# Fitting a nanobody to a NodB homology domain

The target is a NodB homology domain-containing protein from a Lachnospiraceae bacterium, possibly just one domain of it. The binding site spans strands, neighbouring helices and surface loops.

Target sequence: MKIAFFVVGKTDDESKEAYRRIVEEGHTLGMHSYSHDYDQIYRSVDDFDKDFTKLWDLLYDIIGYRPRIYRFPGGSANQVNPDGMEKFIRYLNDKSVVYFDWNVVNKDVPPIQQIEADSIE

The binder is a 118-residue nanobody, whose variable loops are called CDR1, CDR2 and CDR3.

Starting sequence: QVQLQESGGGLVQAGGSLRLSCAASGTTSSIDIMGWYRQAPGKERELVAGIFSNGYTFYADSVKSRFTISRDNAKNTVYLQMNSLKPEDTAVYYCAAEAPHVIVEDYWGQGTQVTVSS

Predicted complex (target, then binder):
């Protein structure tokens, strides 16, 4: 079964090996912010872009392609930025990156990671 | 590596209150977000409330103003104060925690039953 794993940015050898192993085992590699510093990354689209791009480039260098799924620190409905999350969702859409929330798999619905892996093709 | 223990569920009449607790144990230093989901019979599991380690909160629209989530970071415990309970709040309530290691880890409790009678 192919599922998605969401990662933060780390540059040590053990972490890089974890990224490679996800892909080598046939799973989907997704993103969860480089820093996971929601006070900084949600200050503006520019701050979000810097953090996103830092992770995006790191993973590209390690696995050879740019991941296409993202899970927001704190979910897509957090209120860290008082203007809400719409600008960050639009940022991801403009880059053709699909986001999803912190969700629970239930018996009547396939895992969200499984649905995303199938749709990324 | 993380175990979540819920408590505080039970039977209560409509209009009443309950307070749920969830204590995390194990390698808890990496837990950033804790929260509550619920699942009623025949329905999908849905978000109820969540709280970041810095105190930011978020709530499902259906429970805003009635439920309050709070967190004791020293004890790695999250609380859900449920006021003005309605029969539609009847569900199994699950504690959840997110730990953003290199790979984000999601942890779930076994759930606690809340039953609201009219």
């Amino acid at each position: 079964m192919k599922i998605a794993f969401f990662v933060v940015g780390k540059t040590d050898d053990e972490s890089k090996e974890a990224y490679r192993r996800i892909v080598e085992e046939g799973h989907t590699l997704g993103m969860h912010s480089y820093s996971h510093d929601y006070d900084q990354i949600y200050r503006s689209v520019d701050d979000f872009d810097k953090d996103f791009t830092k992770l995006w480039d790191l993973l590209y260098d390690i696995i050879g392609y740019r991941p296409r799924i993202y899970r927001f620190p704190g979910g897509s409905a957090n209120q860290v930025n008082p203007d809400g999350m719409e600008k960050f969702i639009r940022y991801l859409n403009d880059k053709s990156v699909v986001y999803f929330d912190w969700n629970v798999v239930n018996k009547d619905v396939p895992p969200i990671q499984q649905i995303e892996a199938d749709s990324i093709e | 590596q993380v175990q979540l223990q819920e408590s505080g569920g039970g039977l209560v009449q409509a209009g009443g209150s309950l307070r749920l607790s969830c204590a995390a144990s194990g390698t808890t230093s990496s837990i950033d977000i804790m929260g509550w989901y619920r699942q009623a019979p025949g329905k999908e599991r849905e978000l109820v409330a969540g709280i970041f380690s810095n105190g930011y909160t978020f709530y499902a629209d259906s429970v805003k103003s009635r439920f309050t989530i709070s967190r004791d970071n020293a004890k790695n415990t999250v609380y859900l104060q449920m006021n003005s309970l309605k029969p539609e709040d009847t569900a199994v309530y699950y504690c959840a925690a997110e730990a953003p290691h290199v790979i984000v880890e999601d942890y779930w409790g076994q759930g606690t039953q809340v039953t609201v009678s009219s």

Every structure and binding outcome here is computed, not measured. Numbering is sequential along each chain and follows no antibody scheme. Mutations are always in the binder, and the starting design is the first running best.

## 1. Positions 53, 97 and 104

Is binding impaired by mutating serine 53 to phenylalanine, alanine 97 to tryptophan and valine 104 to histidine? Yes, it is predicted to be severely impaired. Originally, Ser53 hydrogen-bonds to target Tyr38, Ala97 grazes target Trp102, and Val104 lies against target Phe6 and His32. Three added rings may be too bulky, but the variant cannot be placed reliably enough to tell.

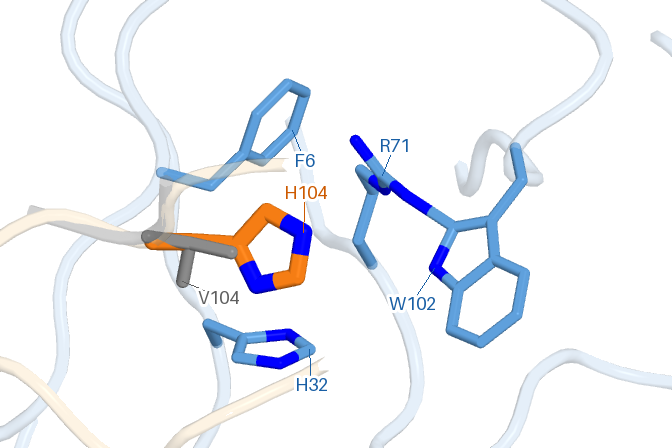
Valine 104 to histidine near target Phe6, His32, Arg71 and Trp102, with the old side chain gray, the new one orange and target residues blue. These views use one predicted model apiece and draw its polar contacts as dashes; only those that persist from model to model count as bonds in the text.

## 2. Positions 32 and 56

Do aspartate 32 to serine and tyrosine 56 to glycine improve on the running best's affinity? No, predicted affinity is about equal. In CDR1, Ser32 gives up a hydrogen bond to target Tyr38. In CDR2, Gly56 loses hold of target Asp39 and Val80. These contacts appear dispensable, and the starting design stays.

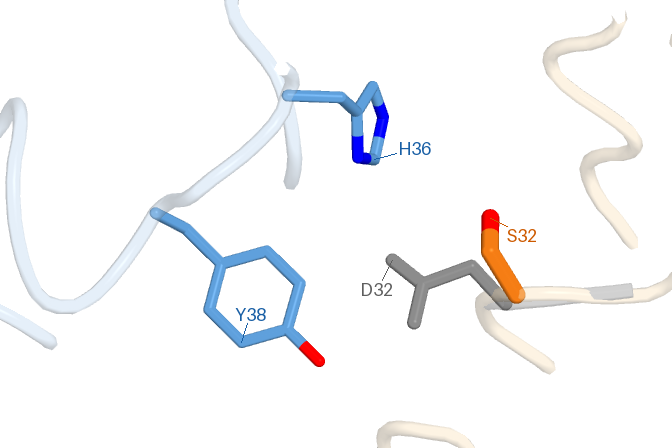
Aspartate 32 to serine beside target His36 and Tyr38.

## 3. Positions 33, 100 and 102

Were the binder to carry isoleucine 33 to valine, proline 100 to valine and valine 102 to leucine, how would it fare? Likely better, and this variant becomes the running best. In CDR3, Pro100 touches only target His36, whereas Val100 also reaches target Val8 and His32. Val33 still meets target Trp102, and Leu102 keeps its backbone hydrogen bond to target Val8. Broader packing at 100 may explain the gain, though no mutation is tested alone.

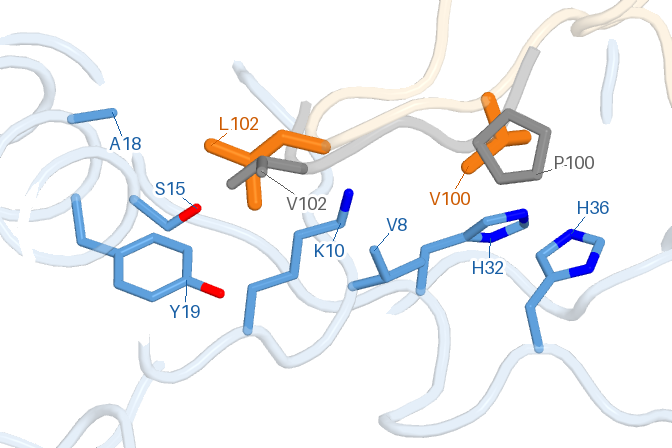
Valine 102 to leucine and proline 100 to valine among target Val8, Lys10, Ser15, Tyr19, His32 and His36.

## 4. Positions 52 and 97

Does binding get worse or better with phenylalanine 52 to leucine and alanine 97 to valine? Most likely neither, so neither mutation is kept. Leu52 retains target Tyr38 and Gly74 while losing target Asn78, and Val97 makes no lasting contact. An aromatic ring seems optional at 52.

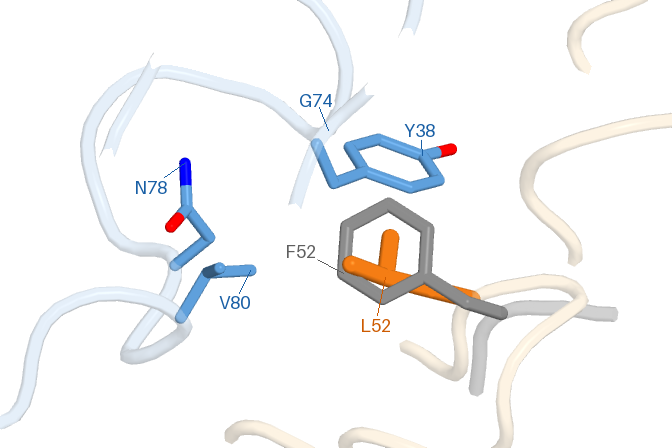
Phenylalanine 52 to leucine near target Tyr38, Gly74 and Asn78.

## 5. Positions 102 and 106

Are leucine 102 to valine and aspartate 106 to arginine likely to harm binding? No, they are likely neutral, and the running best stands. Val102 keeps leucine's partners. Arg106 turns a salt bridge with target Arg71 into a meeting of like charges, but hydrogen-bonds to the backbone of target Trp102 and Val104. Those bonds and a shifted pose may compensate.

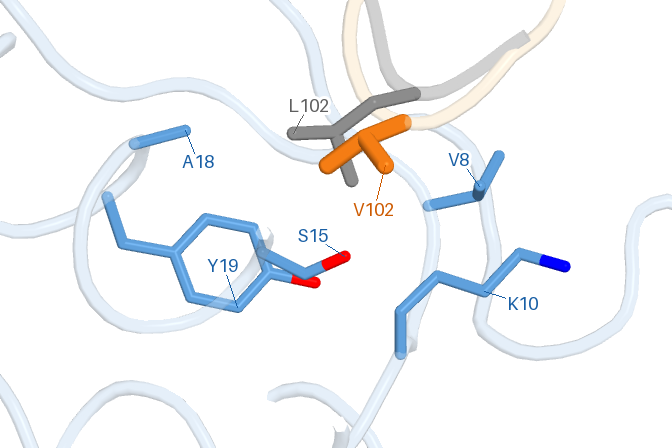
Leucine 102 to valine near target Val8, Lys10, Ser15 and Tyr19.

## 6. Positions 32 and 103

Is binding impaired by aspartate 32 to arginine and isoleucine 103 to aspartate? Yes, in the prediction it is, and both are dropped. Arg32 stops packing against target Tyr38, bonding to it through the backbone instead. Ile103 rests on target Phe5, and its replacement puts a charge against target Phe5 and Val7. Such oily neighbours probably cannot repay the water that aspartate sheds.

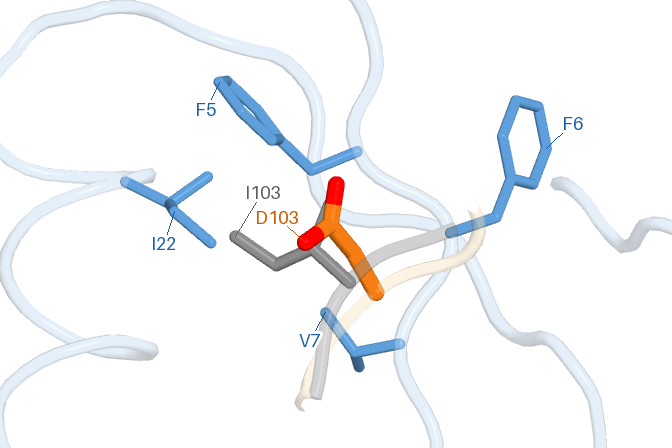
Isoleucine 103 to aspartate beside target Phe5, Phe6, Val7 and Ile22.

## 7. Positions 101, 102 and 106

Do histidine 101 to glycine, leucine 102 to phenylalanine and aspartate 106 to leucine give better affinity than the running best has? No, predicted affinity is poorer. Position 101 has little contact either way. Phe102 trades target Lys10 for Val7 and Ala18, while Leu106 touches target Arg71 without pairing with its charge. The lost salt bridge, a bulkier ring or a floppier loop could each contribute.

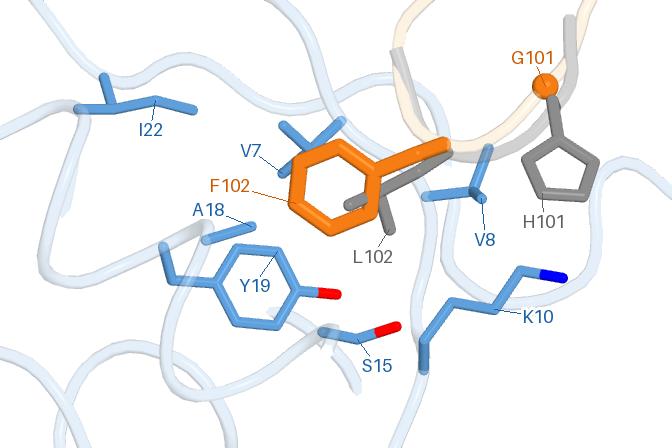
Leucine 102 to phenylalanine and histidine 101 to glycine near target Val7, Val8, Lys10, Ala18 and Tyr19.

## 8. Positions 54, 56 and 98

How would the binder fare with asparagine 54 to aspartate, tyrosine 56 to proline and glutamate 98 to glutamine? Likely worse than the running best. Asn54 hydrogen-bonds to target Asp39, whereas Asp54 brings a like charge close to it, a plausible cost. Pro56 loses target Val80, and Gln98 preserves the hydrogen bond to target His32.

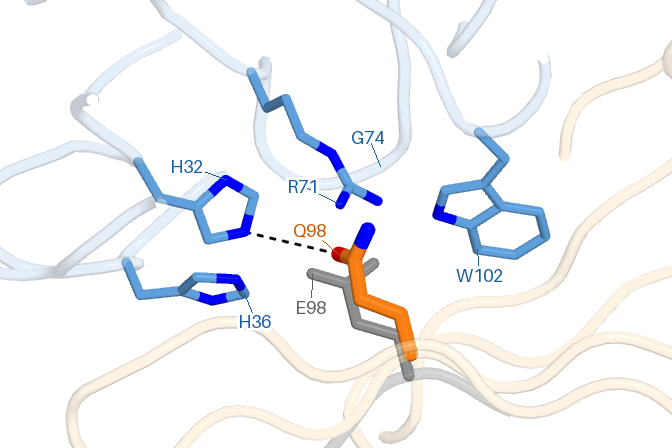
Glutamate 98 to glutamine near target His32, Arg71 and Trp102.

## 9. Positions 54 and 56

Does binding get worse or better with asparagine 54 to aspartate and tyrosine 56 to glutamate? Worse, most likely. Asp54 again faces target Asp39, and Glu56 finds no stable partner to replace target Val80. With position 98 untouched this time, repulsion between acids becomes a more persuasive explanation.

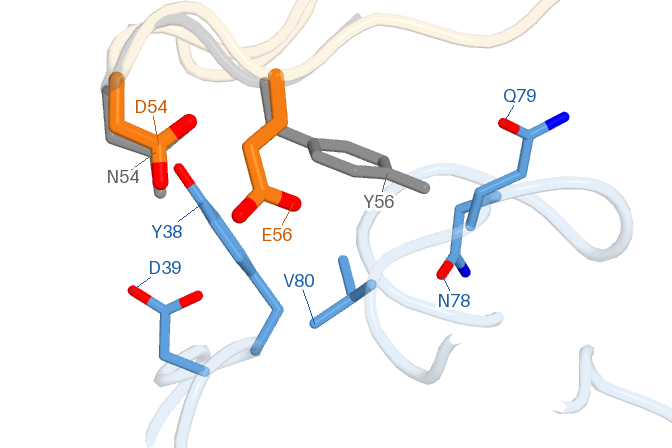
Asparagine 54 to aspartate and tyrosine 56 to glutamate near target Tyr38, Asp39 and Val80.

## 10. Positions 32 and 56

Are aspartate 32 to serine and tyrosine 56 to histidine likely to be harmful? No, they are likely neutral and are not kept. Ser32 only brushes target His36 and Tyr38, while His56 exchanges packing on target Val80 for a hydrogen bond to target Asp39. New backbone bonds from binder residues 53 and 54 to target Tyr38 may offset the losses.

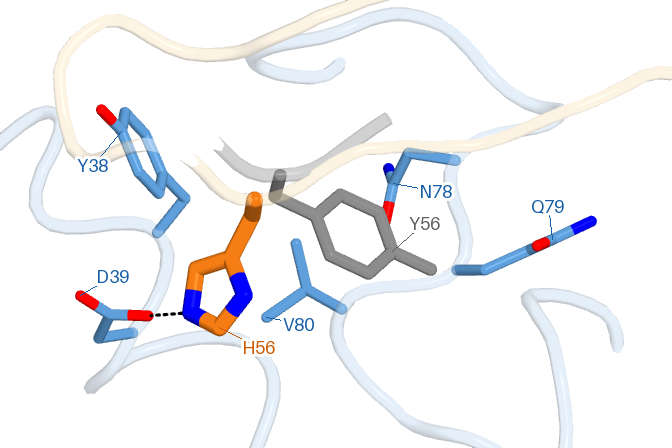
Tyrosine 56 to histidine near target Tyr38, Asp39 and Val80.

## 11. Positions 96 and 104

Is binding impaired by alanine 96 to phenylalanine and valine 104 to aspartate? Yes, modelled binding weakens. Phe96 meets target Trp102, as alanine does. Asp104 keeps the backbone bond to target Phe6, adding a hydrogen bond to target His32 and a salt bridge to target Arg71. These gains do not explain the result; burying a charge or crowding position 96 may outweigh them.

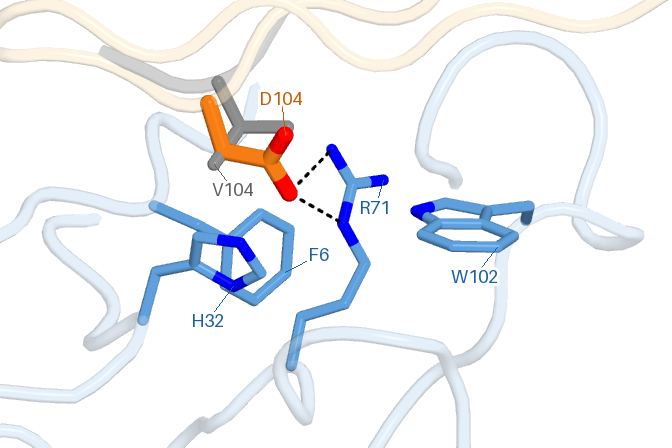
Valine 104 to aspartate among target Phe6, His32 and Arg71.

## 12. Positions 100 and 102

Do valine 100 to glycine and leucine 102 to valine improve on the running best's affinity? No, it is expected to fall. Gly100 gives up target Val8, His32 and His36, and Val102 loses target Lys10. Since valine at 102 is tolerated in variant 5, the missing side chain at 100 is the likelier cause.

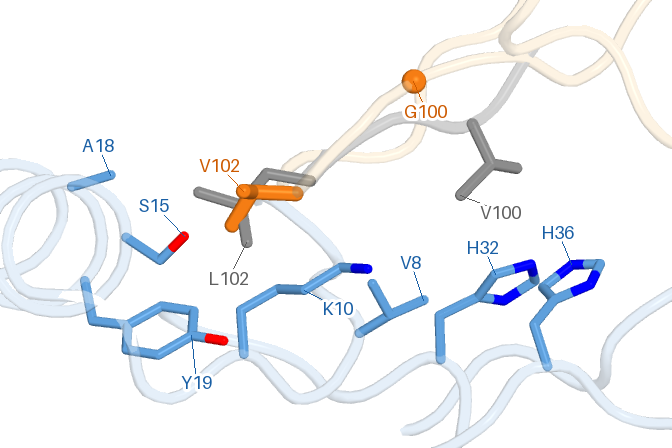
Leucine 102 to valine and valine 100 to glycine near target Val8, Lys10, His32 and His36.

## 13. Positions 52 and 100

Were the binder to carry phenylalanine 52 to tyrosine and valine 100 to glutamate, how would it fare? Likely worse than the running best. Tyr52 bonds to the backbone of target Gly74 but leaves target Tyr38 and Asn78. Of valine's three partners, Glu100 keeps only target His36. Both positions seem to prefer nonpolar packing, though their effects cannot be separated.

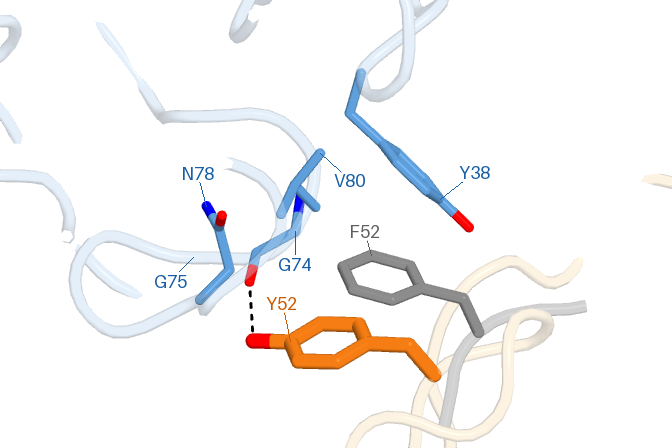
Phenylalanine 52 to tyrosine near target Tyr38, Gly74 and Asn78.

## 14. Positions 32 and 98

Does binding get worse or better with aspartate 32 to alanine and glutamate 98 to tryptophan? Much worse, most likely, and no dependable pose emerges. The replaced side chains hydrogen-bond to target Tyr38 and His32, respectively. Because small serine is tolerated at 32, tryptophan's bulk at 98 is the stronger suspect.

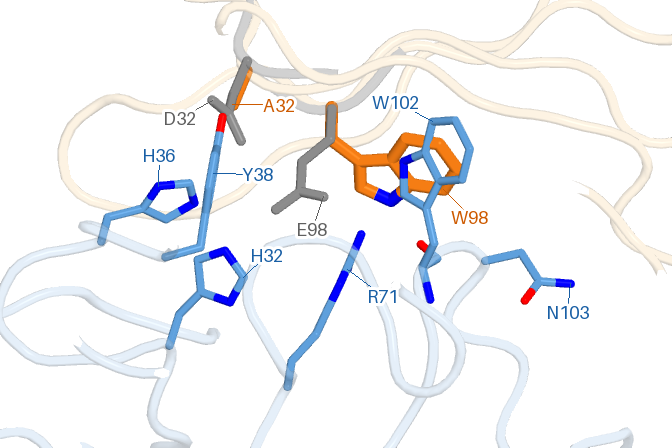
Glutamate 98 to tryptophan and aspartate 32 to alanine, laid onto the earlier design's pose, near target His32, Tyr38, Arg71 and Trp102.

## 15. Positions 32 and 97

Are aspartate 32 to asparagine and alanine 97 to tyrosine likely to harm binding? Yes, likely so. Asn32 keeps target His36 but loses target Tyr38, Tyr97 makes no steady contact, and binder Val100 slips off target His36. A large ring at 97 may disturb CDR3, which would also fit variant 1.

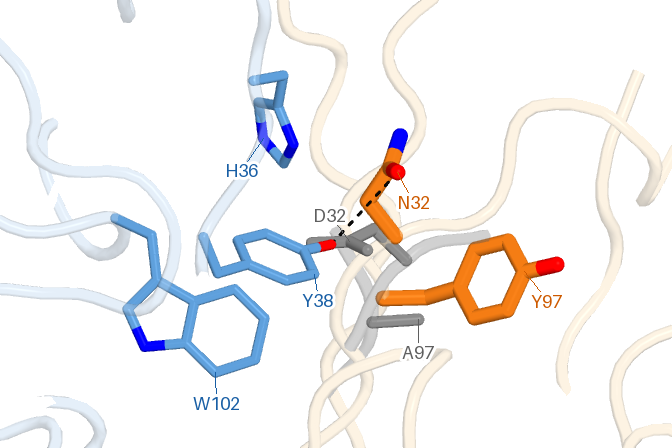
Aspartate 32 to asparagine and alanine 97 to tyrosine with target His36, Tyr38 and Trp102.

## 16. Positions 52 and 98

Is binding impaired by phenylalanine 52 to tryptophan and glutamate 98 to valine? No, it is predicted to be preserved, leaving the running best unchanged. Trp52 holds target Tyr38 and Gly74 but not Asn78. Val98 stays against target Trp102 without the hydrogen bond to target His32, so an acid at 98 appears not to be essential.

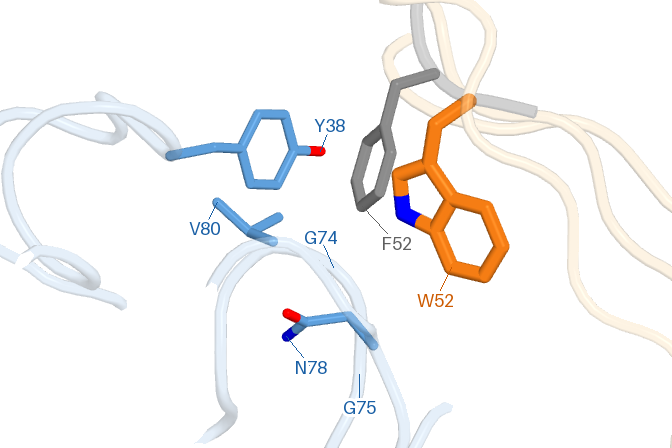
Phenylalanine 52 to tryptophan near target Tyr38, Gly74 and Asn78.

## 17. Positions 52 and 56

Do phenylalanine 52 to isoleucine and tyrosine 56 to serine give better affinity than the running best has? Yes, predicted affinity is better, and both are carried forward. Ile52 keeps target Tyr38, Gly74 and Asn78, while Ser56 merely skims target Gln79 and Val80. Binder Phe58 now reaches target Ala77, and binder Asp32 bonds to target His36, although binder Asn54 releases target Asp39. Smaller side chains may let CDR2 settle more comfortably.

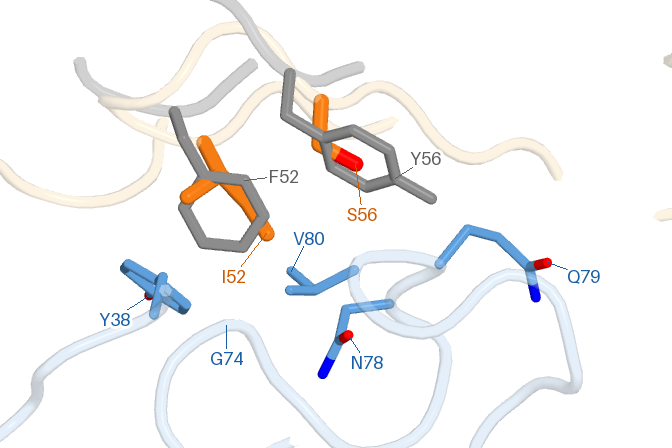
Phenylalanine 52 to isoleucine and tyrosine 56 to serine near target Tyr38, Gly74, Asn78, Gln79 and Val80.

## 18. Positions 54, 56 and 98

How would the binder fare with asparagine 54 to tyrosine, serine 56 to aspartate and glutamate 98 to arginine? Likely far worse than the running best. Tyr54 settles against target Tyr38, and Asp56 hardly meets the target. In the running best, Glu98 bonds to target His32 and forms a salt bridge with target Arg71. Arg98 loses both and sets positive against positive, probably the main cost.

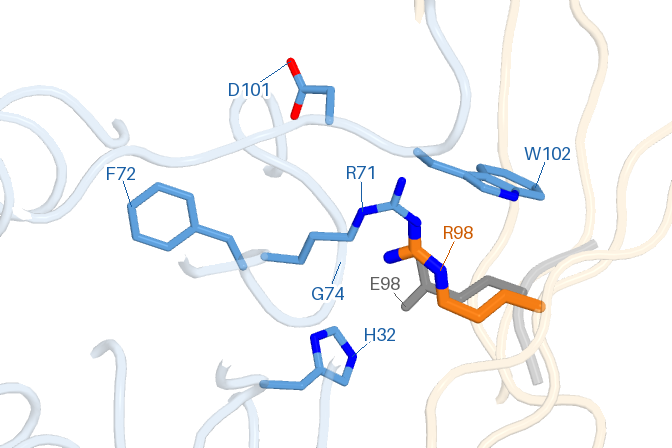
Glutamate 98 to arginine near target His32, Arg71 and Trp102.

## 19. Positions 54 and 104

Does binding get worse or better with asparagine 54 to phenylalanine and valine 104 to leucine? Better, most likely, and both are kept. Where Asn54 only grazes target Tyr38 and Val80, Phe54 packs against both. Leu104 retains the backbone bond to target Phe6 and the packing on target Phe6, His32 and Arg71. Either could help by burying more nonpolar surface, even as binder Ile52 loses target Gly74 and Asn78.

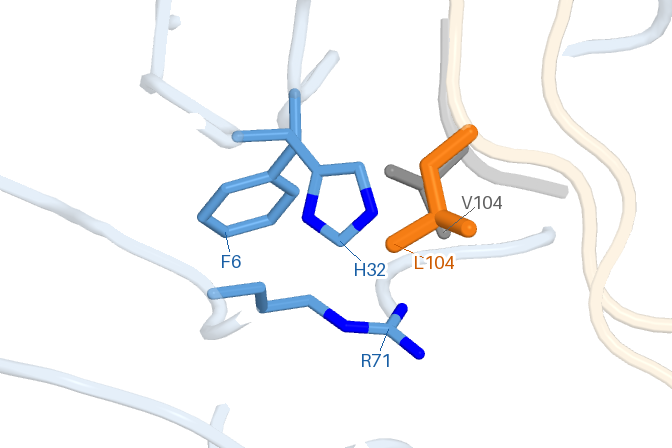
Valine 104 to leucine among target Phe6, His32 and Arg71.

## What the target asks of a binder

The best design overall is variant 19, which accumulates Val33, Ile52, Phe54, Ser56, Val100, Leu102 and Leu104. It is predicted to bind far better than the start, with a confidently modelled interface.

Final sequence: QVQLQESGGGLVQAGGSLRLSCAASGTTSSIDVMGWYRQAPGKERELVAGIISFGSTFYADSVKSRFTISRDNAKNTVYLQMNSLKPEDTAVYYCAAEAVHLILEDYWGQGTQVTVSS

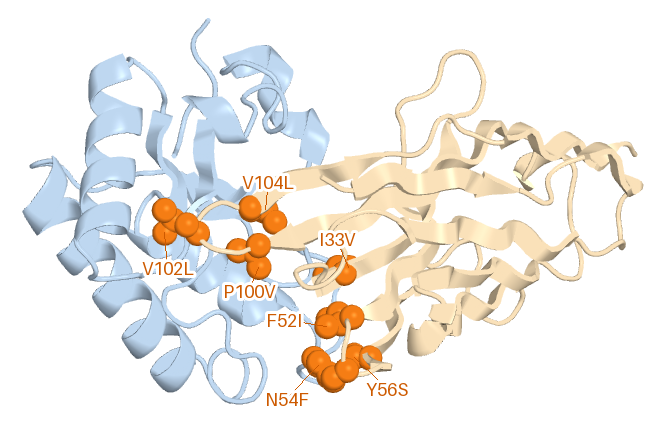
The final complex, with the target pale blue, the binder pale orange and side chains that differ from the start as orange spheres.

The predictions favor a CDR3 that runs along the target's strand, with backbone bonds from binder positions 102 and 104 to target Val8 and Phe6. Its side chains do best when aliphatic: valine at 100 against target His36, leucine or valine at 102 by target Tyr19, isoleucine at 103 on target Phe5, and leucine at 104. Binder Glu98 and Asp106 pair with target Arg71, though each can be replaced in some settings.

Around target Tyr38, the models favor isoleucine at binder position 52 and phenylalanine at 54, with a small serine at 56 and either aspartate or serine at 32. The binder's framework residues Tyr37, Arg45 and Trp108 cover target Trp102.

Judging from mutations made in combination, the predictions advise against acids at binder positions 54, 56, 100, 103 and 104, glycine at 100, large rings at 96 to 98, and arginine at 98.